# Side-chain swaps in a minibinder for a Cryomorphaceae RNA-binding protein

The target is an RNA-binding protein from a Cryomorphaceae bacterium, possibly a single domain of it.

Target sequence: MRIDKFLWCVRLFKTRTLSGEQVRLNRVFIEELPVKPSREVKPGDVVRIKRHGFDQEFEILALPKSRIGAKFVQKYLKNITPQAEIDKEAFLKIARKMTRQKGFGRPTKKDRRDMDQYLD

Starting binder: MLEVLKAELKEKRISARRQKKFARDLKRAVKVYRRFAKFALKNPTRKNLREALEMHEMVIDIYKQMKRNLRIFLRLVRRIGRRVRRLARQ

The two are predicted to dock like this:
Amino acid sequence: MRIDKFLWCVRLFKTRTLSGEQVRLNRVFIEELPVKPSREVKPGDVVRIKRHGFDQEFEILALPKSRIGAKFVQKYLKNITPQAEIDKEAFLKIARKMTRQKGFGRPTKKDRRDMDQYLD
Amino acid sequence: MLEVLKAELKEKRISARRQKKFARDLKRAVKVYRRFAKFALKNPTRKNLREALEMHEMVIDIYKQMKRNLRIFLRLVRRIGRRVRRLARQ
Repeated sequence: MRIDKFLWCVRLFKTRTLSGEQVRLNRVFIEELPVKPSREVKPGDVVRIKRHGFDQEFEILALPKSRIGAKFVQKYLKNITPQAEIDKEAFLKIARKMTRQKGFGRPTKKDRRDMDQYLD
Repeated sequence: MLEVLKAELKEKRISARRQKKFARDLKRAVKVYRRFAKFALKNPTRKNLREALEMHEMVIDIYKQMKRNLRIFLRLVRRIGRRVRRLARQ
């Protein structure tokens, strides 16, 4: 089974196209080497995926025949991501949400001056 | 005049609630950052230290944003106070 299809089937990528694109961009690794989208995978393979600012790591347990429902993913995929990467993901989820909030933009020089007058 | 005051008081309650949530989220982010920084100091590779520094900089940016949010809130509180004083002079 091709790795690009596998990653889509187990819901690690939202679409088949996105899965292929991320693999072509060298964001998916087996044995510390980036793989081609056509790389055949088997149970026991360990796959590392580069995300935005953290890595995920999974052991393949079984190969699905088609895209599976979210509640069945644990039958095919074991999350073996190191705790440090889990913490990086948790931090980034919070921090990025906070910096994207509208009306809570970055302070200007004027804003800092205004705050200084209250701090006196 | 009373309708404007009622709208301003509602805005104040909404802003206070949002600032409370922002502070709770910042506390959680700082807690996770401290845990990662401890890991990075125990395993001081260039990658780990760089990532801890990047998290630190994001925390600083969030603190700056919290200060701006407080300033906006204080302007609203002052505006409400001026309106109440005008109504009390009738």

Every structure and binding effect here comes from computation rather than measurement.

## 1. L26A

L26A is predicted to be tolerated. This helix 1 leucine only grazes target M98, and alanine does the same, so the extra bulk probably contributes little. The binder settles differently, with its F22 and N69 leaving target F104. The starting design remains the current lead.

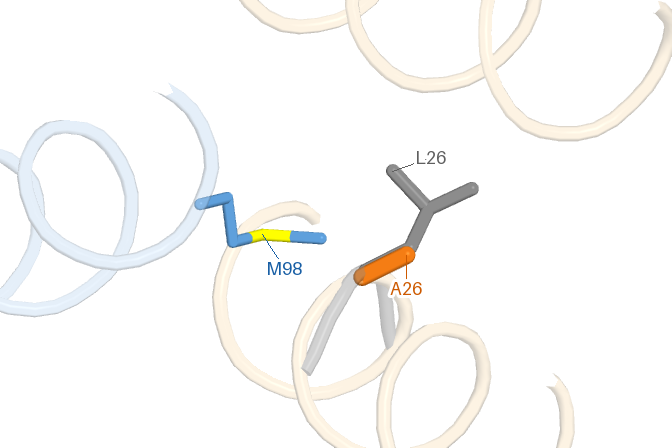
L26A beside target M98, with the old side chain in gray, the new one in orange and target residues in blue, as in all close-ups. In every panel, a dashed line is a polar contact in that particular model; only those that persist from model to model count as bonds in the text.

## 2. R68Q

R68Q leaves predicted affinity about the same and is not kept. Neither arginine nor glutamine holds a lasting target contact from this helix 2 position, suggesting that the charge is dispensable. Binder M58 loses target A95 as the chains readjust.

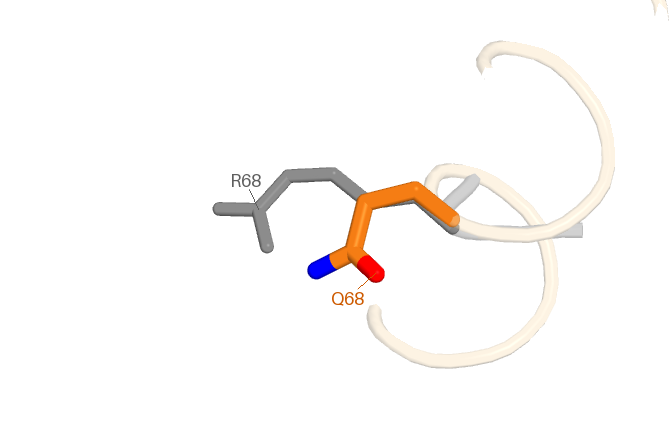
R68Q, with no target residue near enough to draw.

## 3. N69F

N69F is strongly disfavored by the calculation. The helix 2 asparagine rests against target F104, so an aromatic partner might seem natural, but the mutant cannot be placed reliably on the target. The ring may be too bulky beside that loop.

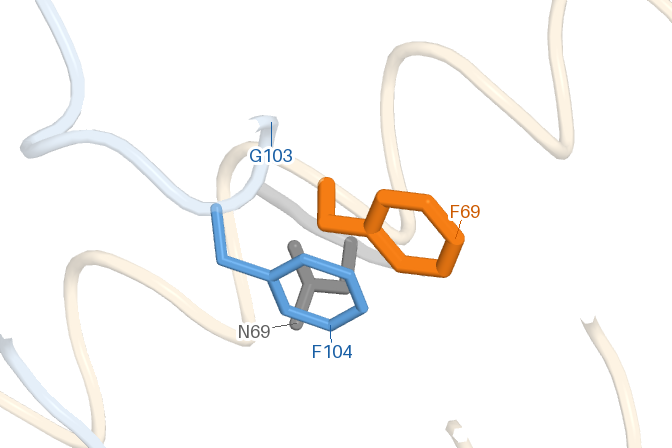
N69F laid onto the earlier pose, with target G103 and F104.

## 4. R68F

The R68F mutant is a far poorer predicted binder. The arginine has no stable partner, yet with phenylalanine no convincing complex emerges. Since glutamine is tolerated, the position may suit a flexible polar chain better than a rigid ring.

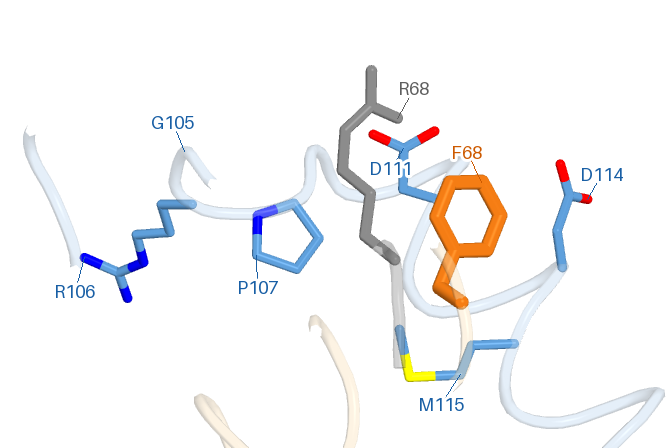
R68F with target G105, R106, P107, D111, D114 and M115.

## 5. F36D, N69Y, R71Y

Together, F36D, N69Y and R71Y are predicted to be very damaging. In the current lead, F36 on helix 1 covers target A84 and K88, N69 meets target F104, and R71 on helix 2 has no regular partner. The mutant has no dependable binding mode. Charging a nonpolar contact and putting another ring at 69 are both suspects, but their effects cannot be separated.

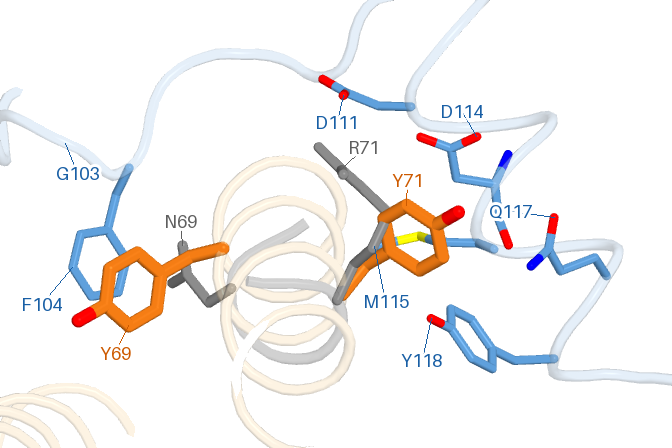
N69Y and R71Y laid onto the earlier pose, with target G103, F104, D111, D114, M115, Q117 and Y118.

## 6. R78F

The calculation is indifferent to R78F. Late in helix 2, an unengaged arginine becomes a ring lying against target M115 and Y118, and in the altered pose binder I72 reaches target G105. These additions look attractive but bring no clear predicted gain, so the swap is dropped.

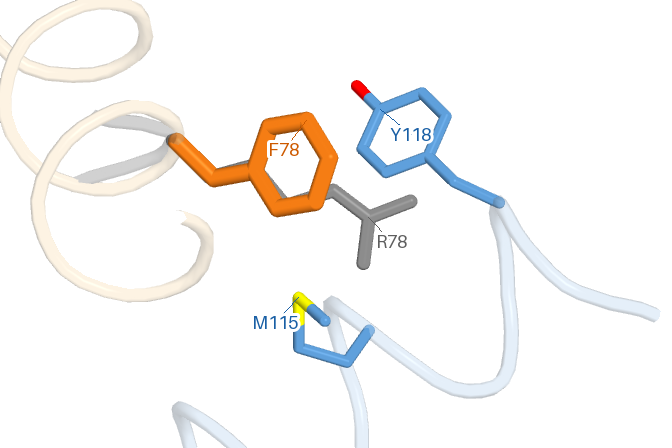
R78F with target M115 and Y118.

## 7. R28I, R35H, M55I

Combining R28I, R35H and M55I is expected to reduce affinity sharply. On helix 1, R28 leans on target I94 and R35 forms a salt bridge with target D87. On helix 2, M55 touches target K88 and F91.

The mutant's placement is too uncertain to read contacts from. Histidine is shorter than arginine and mostly neutral, and isoleucine branches next to the backbone, so lost charge pairing or poorer fit could be responsible. No swap is isolated.

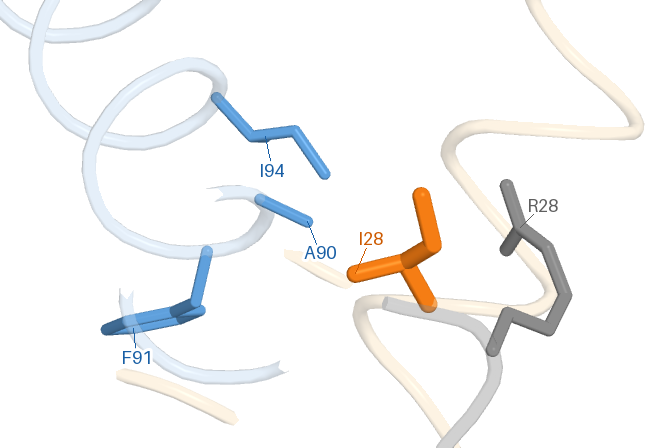
R28I with target A90, F91 and I94.

## 8. R78N

R78N is predicted to be neutral. Asparagine, like arginine, stays clear of the target. The binder repositions, its R18 finding target L119 while its F22 leaves target F104. The current lead stands.

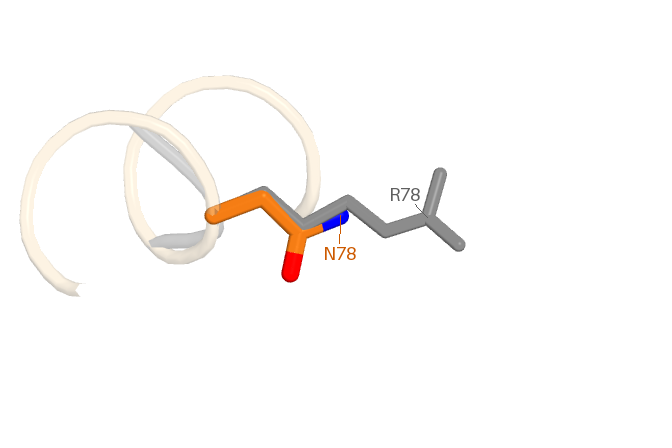
R78N, with no target residue within drawing distance.

## 9. F36E

F36E is predicted to destabilize the complex severely. It removes the ring that covers target A84 and K88, and no trustworthy pose remains. Glutamate could in principle pair with K88, but it offers less nonpolar surface and would sit near acidic target D87. That would also fit the result for the mutant containing F36D.

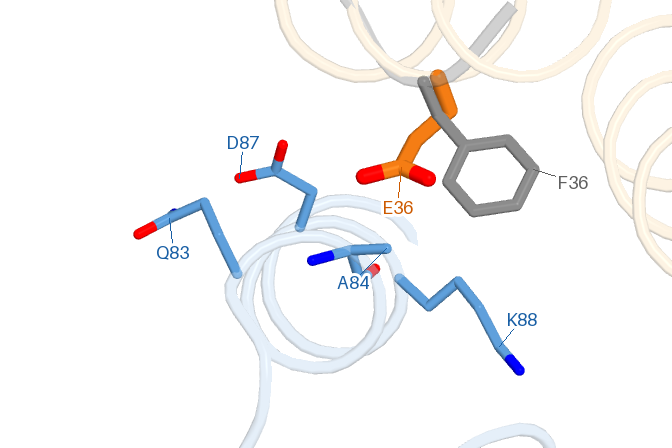
F36E laid onto the earlier pose, with target Q83, A84, D87 and K88.

## 10. R78M

R78M is neither a better nor a poorer predicted binder, and is set aside. Methionine finds no consistent partner, and binder F22 and N69 slip off target F104. With aromatic, polar and aliphatic replacements all tolerated, position 78 seems to matter little.

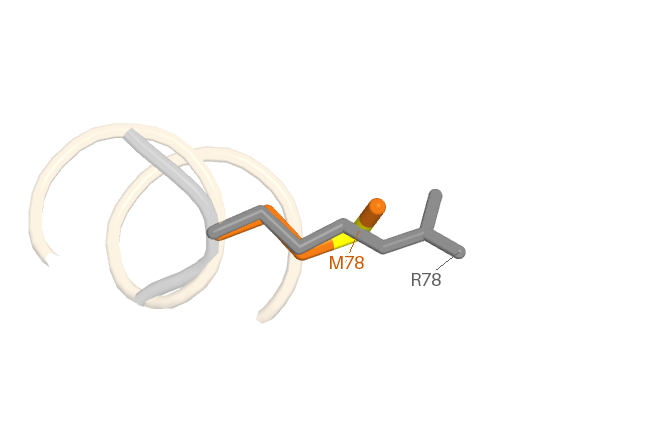
R78M, with no target residue close enough to show.

## 11. V32L

V32L is favored by the calculation and becomes the current lead. Valine on helix 1 touches target D87 and F91, and leucine keeps both while extending to target A90. Its extra carbon probably fills space along the target helix, and leucine also suits a helical backbone better. The predicted gain comes despite binder A29 losing target I94 and binder M55 losing target K88.

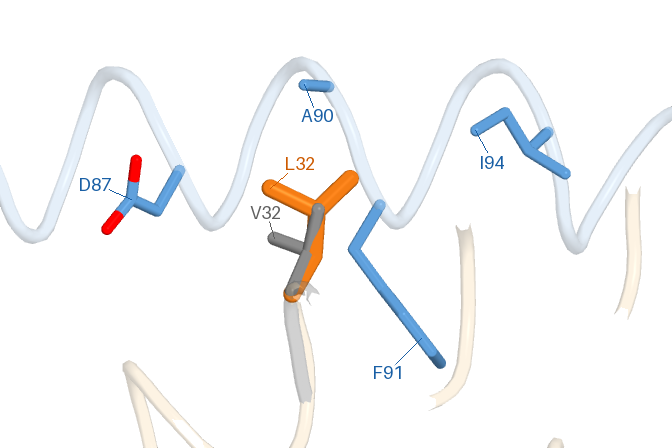
V32L with target D87, A90, F91 and I94.

## 12. K10L, E11Y, R17M

The helix 1 swaps K10L, E11Y and R17M make a poorer predicted binder than the V32L lead. Position 10 goes from unengaged to touching target M115 and Y118, position 11 trades target P107 for M115, and position 17 stays out of contact.

In the rearranged complex, binder A7 meets target Y118, binder I72 meets target P107, and binder N69 moves from target F104 to R106. Binder R18 also leaves F104, and binder K21 moves away from the similarly charged target K97. These contacts do not explain the setback, and the swaps are discarded.

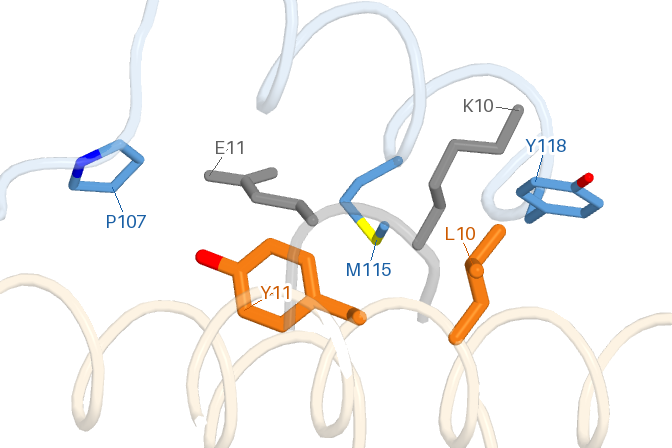
K10L and E11Y with target P107, M115 and Y118.

## 13. E57R

E57R is expected to have little effect on affinity. Neither side chain engages the target from this helix 2 site, so the reversed charge presumably faces solvent in this pose. Glutamate stays.

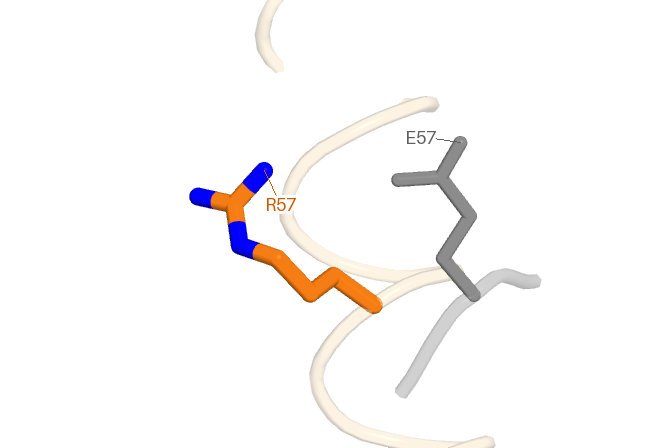
E57R, with no target residue in drawing range.

## 14. R83K

R83K is predicted to be tolerated, with no benefit. The swap preserves a positive charge near the end of binder helix 2, where neither residue holds on to the target. Binder F22 loses target F104 as the pose changes, and the current lead is unchanged.

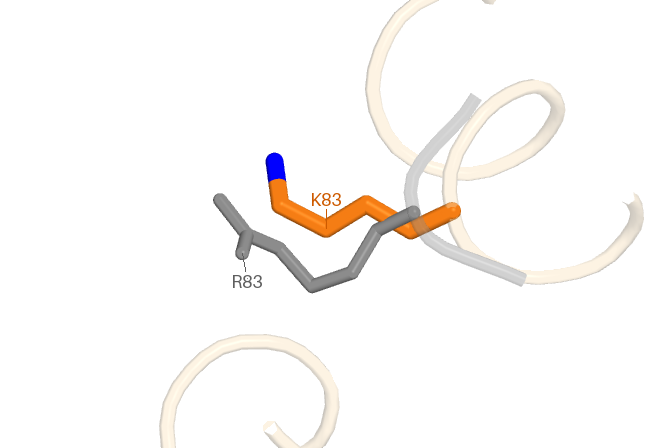
R83K, with no target residue nearby to display.

## 15. Q65E

Predicted binding stays roughly level with Q65E. The helix 2 glutamine has no persistent partner, and glutamate merely brushes target M98. The binder moves so that its F22 lies against target Y118 and its D25 hydrogen-bonds to that tyrosine, while its R18, F22 and N69 all leave target F104. Gains and losses may cancel, and the swap is not carried forward.

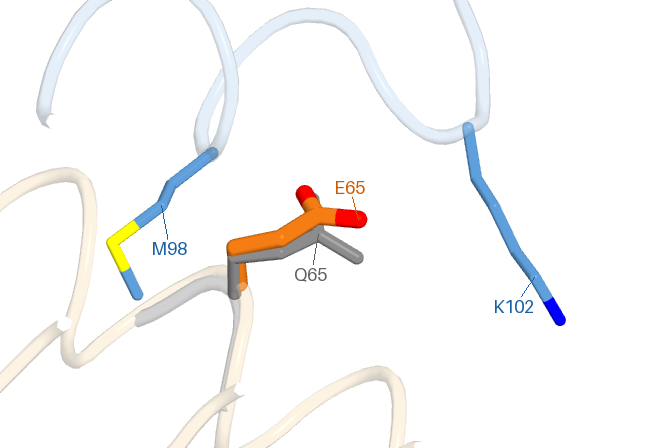
Q65E with target M98 and K102.

## 16. I14F, F22I, F36L

The calculation disfavors I14F, F22I and F36L together. All lie on helix 1. Position 14 remains unengaged, I22 keeps target F104 but loses the phenylalanine's contact with target M98, and L36 retains target A84 and K88 while adding D87.

As the binder resettles, its A29 regains target I94 and its Q65 reaches target F104. Binder R18 and N69 leave F104, and binder E51 no longer nestles against target K88. Smaller side chains at 22 and 36 may cover the target helix less well, though no single swap can be blamed. V32L remains the current lead.

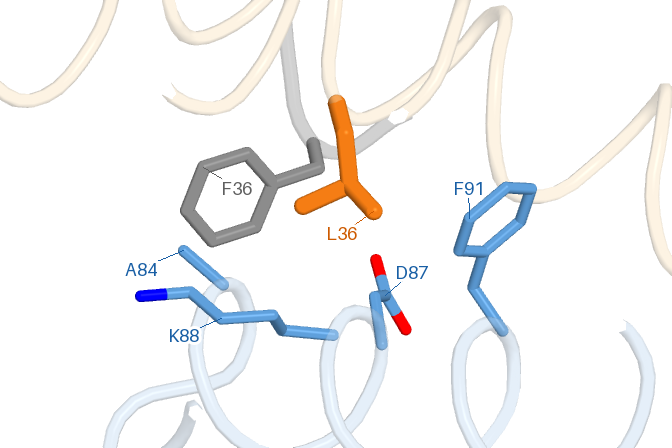
F36L with target A84, D87, K88 and F91.

## 17. S15E, H56R, Q65I

S15E, H56R and Q65I together are expected to enhance affinity, and all are kept. Position 15 on helix 1 stays out of contact. On helix 2, the formerly unengaged position 56 now forms salt bridges with target D116 and D120 and lies along L119, while I65 gains a contact with target T99.

In the new pose, binder V30 and Y33 also meet target L119, and binder E57, unpaired until now, bridges to target R112. Binder R18, F22 and N69 give up target F104. Arginine's reach and charge plausibly suit the acidic C-terminus, and isoleucine can cover threonine's methyl group, but the credit belongs to the set.

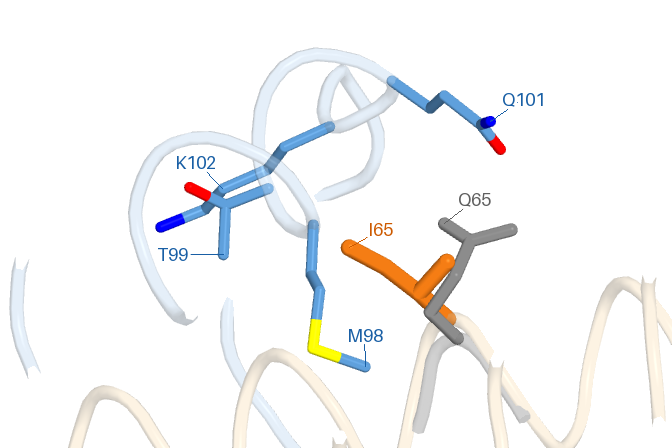
Q65I with target M98, T99, Q101 and K102.

## What this target wants

The best design carries S15E, V32L, H56R and Q65I. It is a far better predicted binder than the start, with a confidently modelled interface.

Final binder: MLEVLKAELKEKRIEARRQKKFARDLKRAVKLYRRFAKFALKNPTRKNLREALEMREMVIDIYKIMKRNLRIFLRLVRRIGRRVRRLARQ

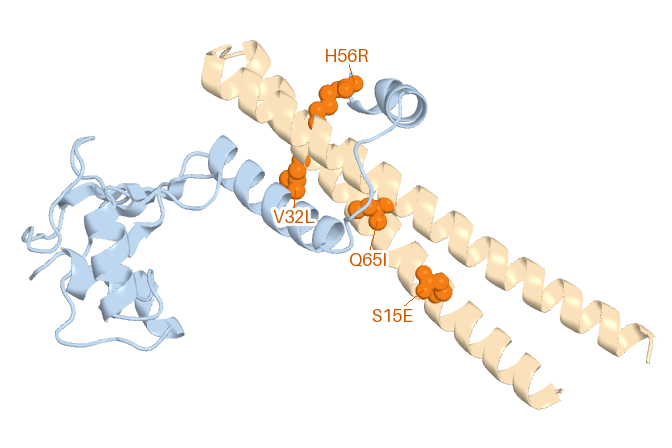
The final complex, with the target in pale blue, the binder in pale orange and side chains that differ from the start as orange spheres.

The predictions favor nonpolar coverage of the target helix from A84 to T99. Binder A29, L32, Y33, M55, M58 and V59 surround target F91, with leucine preferred over valine at 32. Binder F36 and F39 cover target A84, while F22, I62 and I65 take the M98 and T99 end. Salt bridges line this strip, joining binder D25, R35 and E51 to target K97, D87 and K88, respectively.

The best model also engages the target's C-terminal region with complementary charges: binder R56 with target D116 and D120, binder E57 with target R112, and binder K67 with target D111 and D114. Binder V30, Y33, V59 and I60 enclose target L119, Y63 hydrogen-bonds to target D114, and K64 to the target backbone from F104 to R106. Most of these are original residues whose individual contributions are untested.

The calculations argue against an acid at binder position 36, phenylalanine at 68 or 69, and changing R28, R35 and M55 together as tried here. Swaps at 26, 78 and 83 make little predicted difference, and extra hydrophobic contacts with target M115 and Y118 do not by themselves ensure a gain.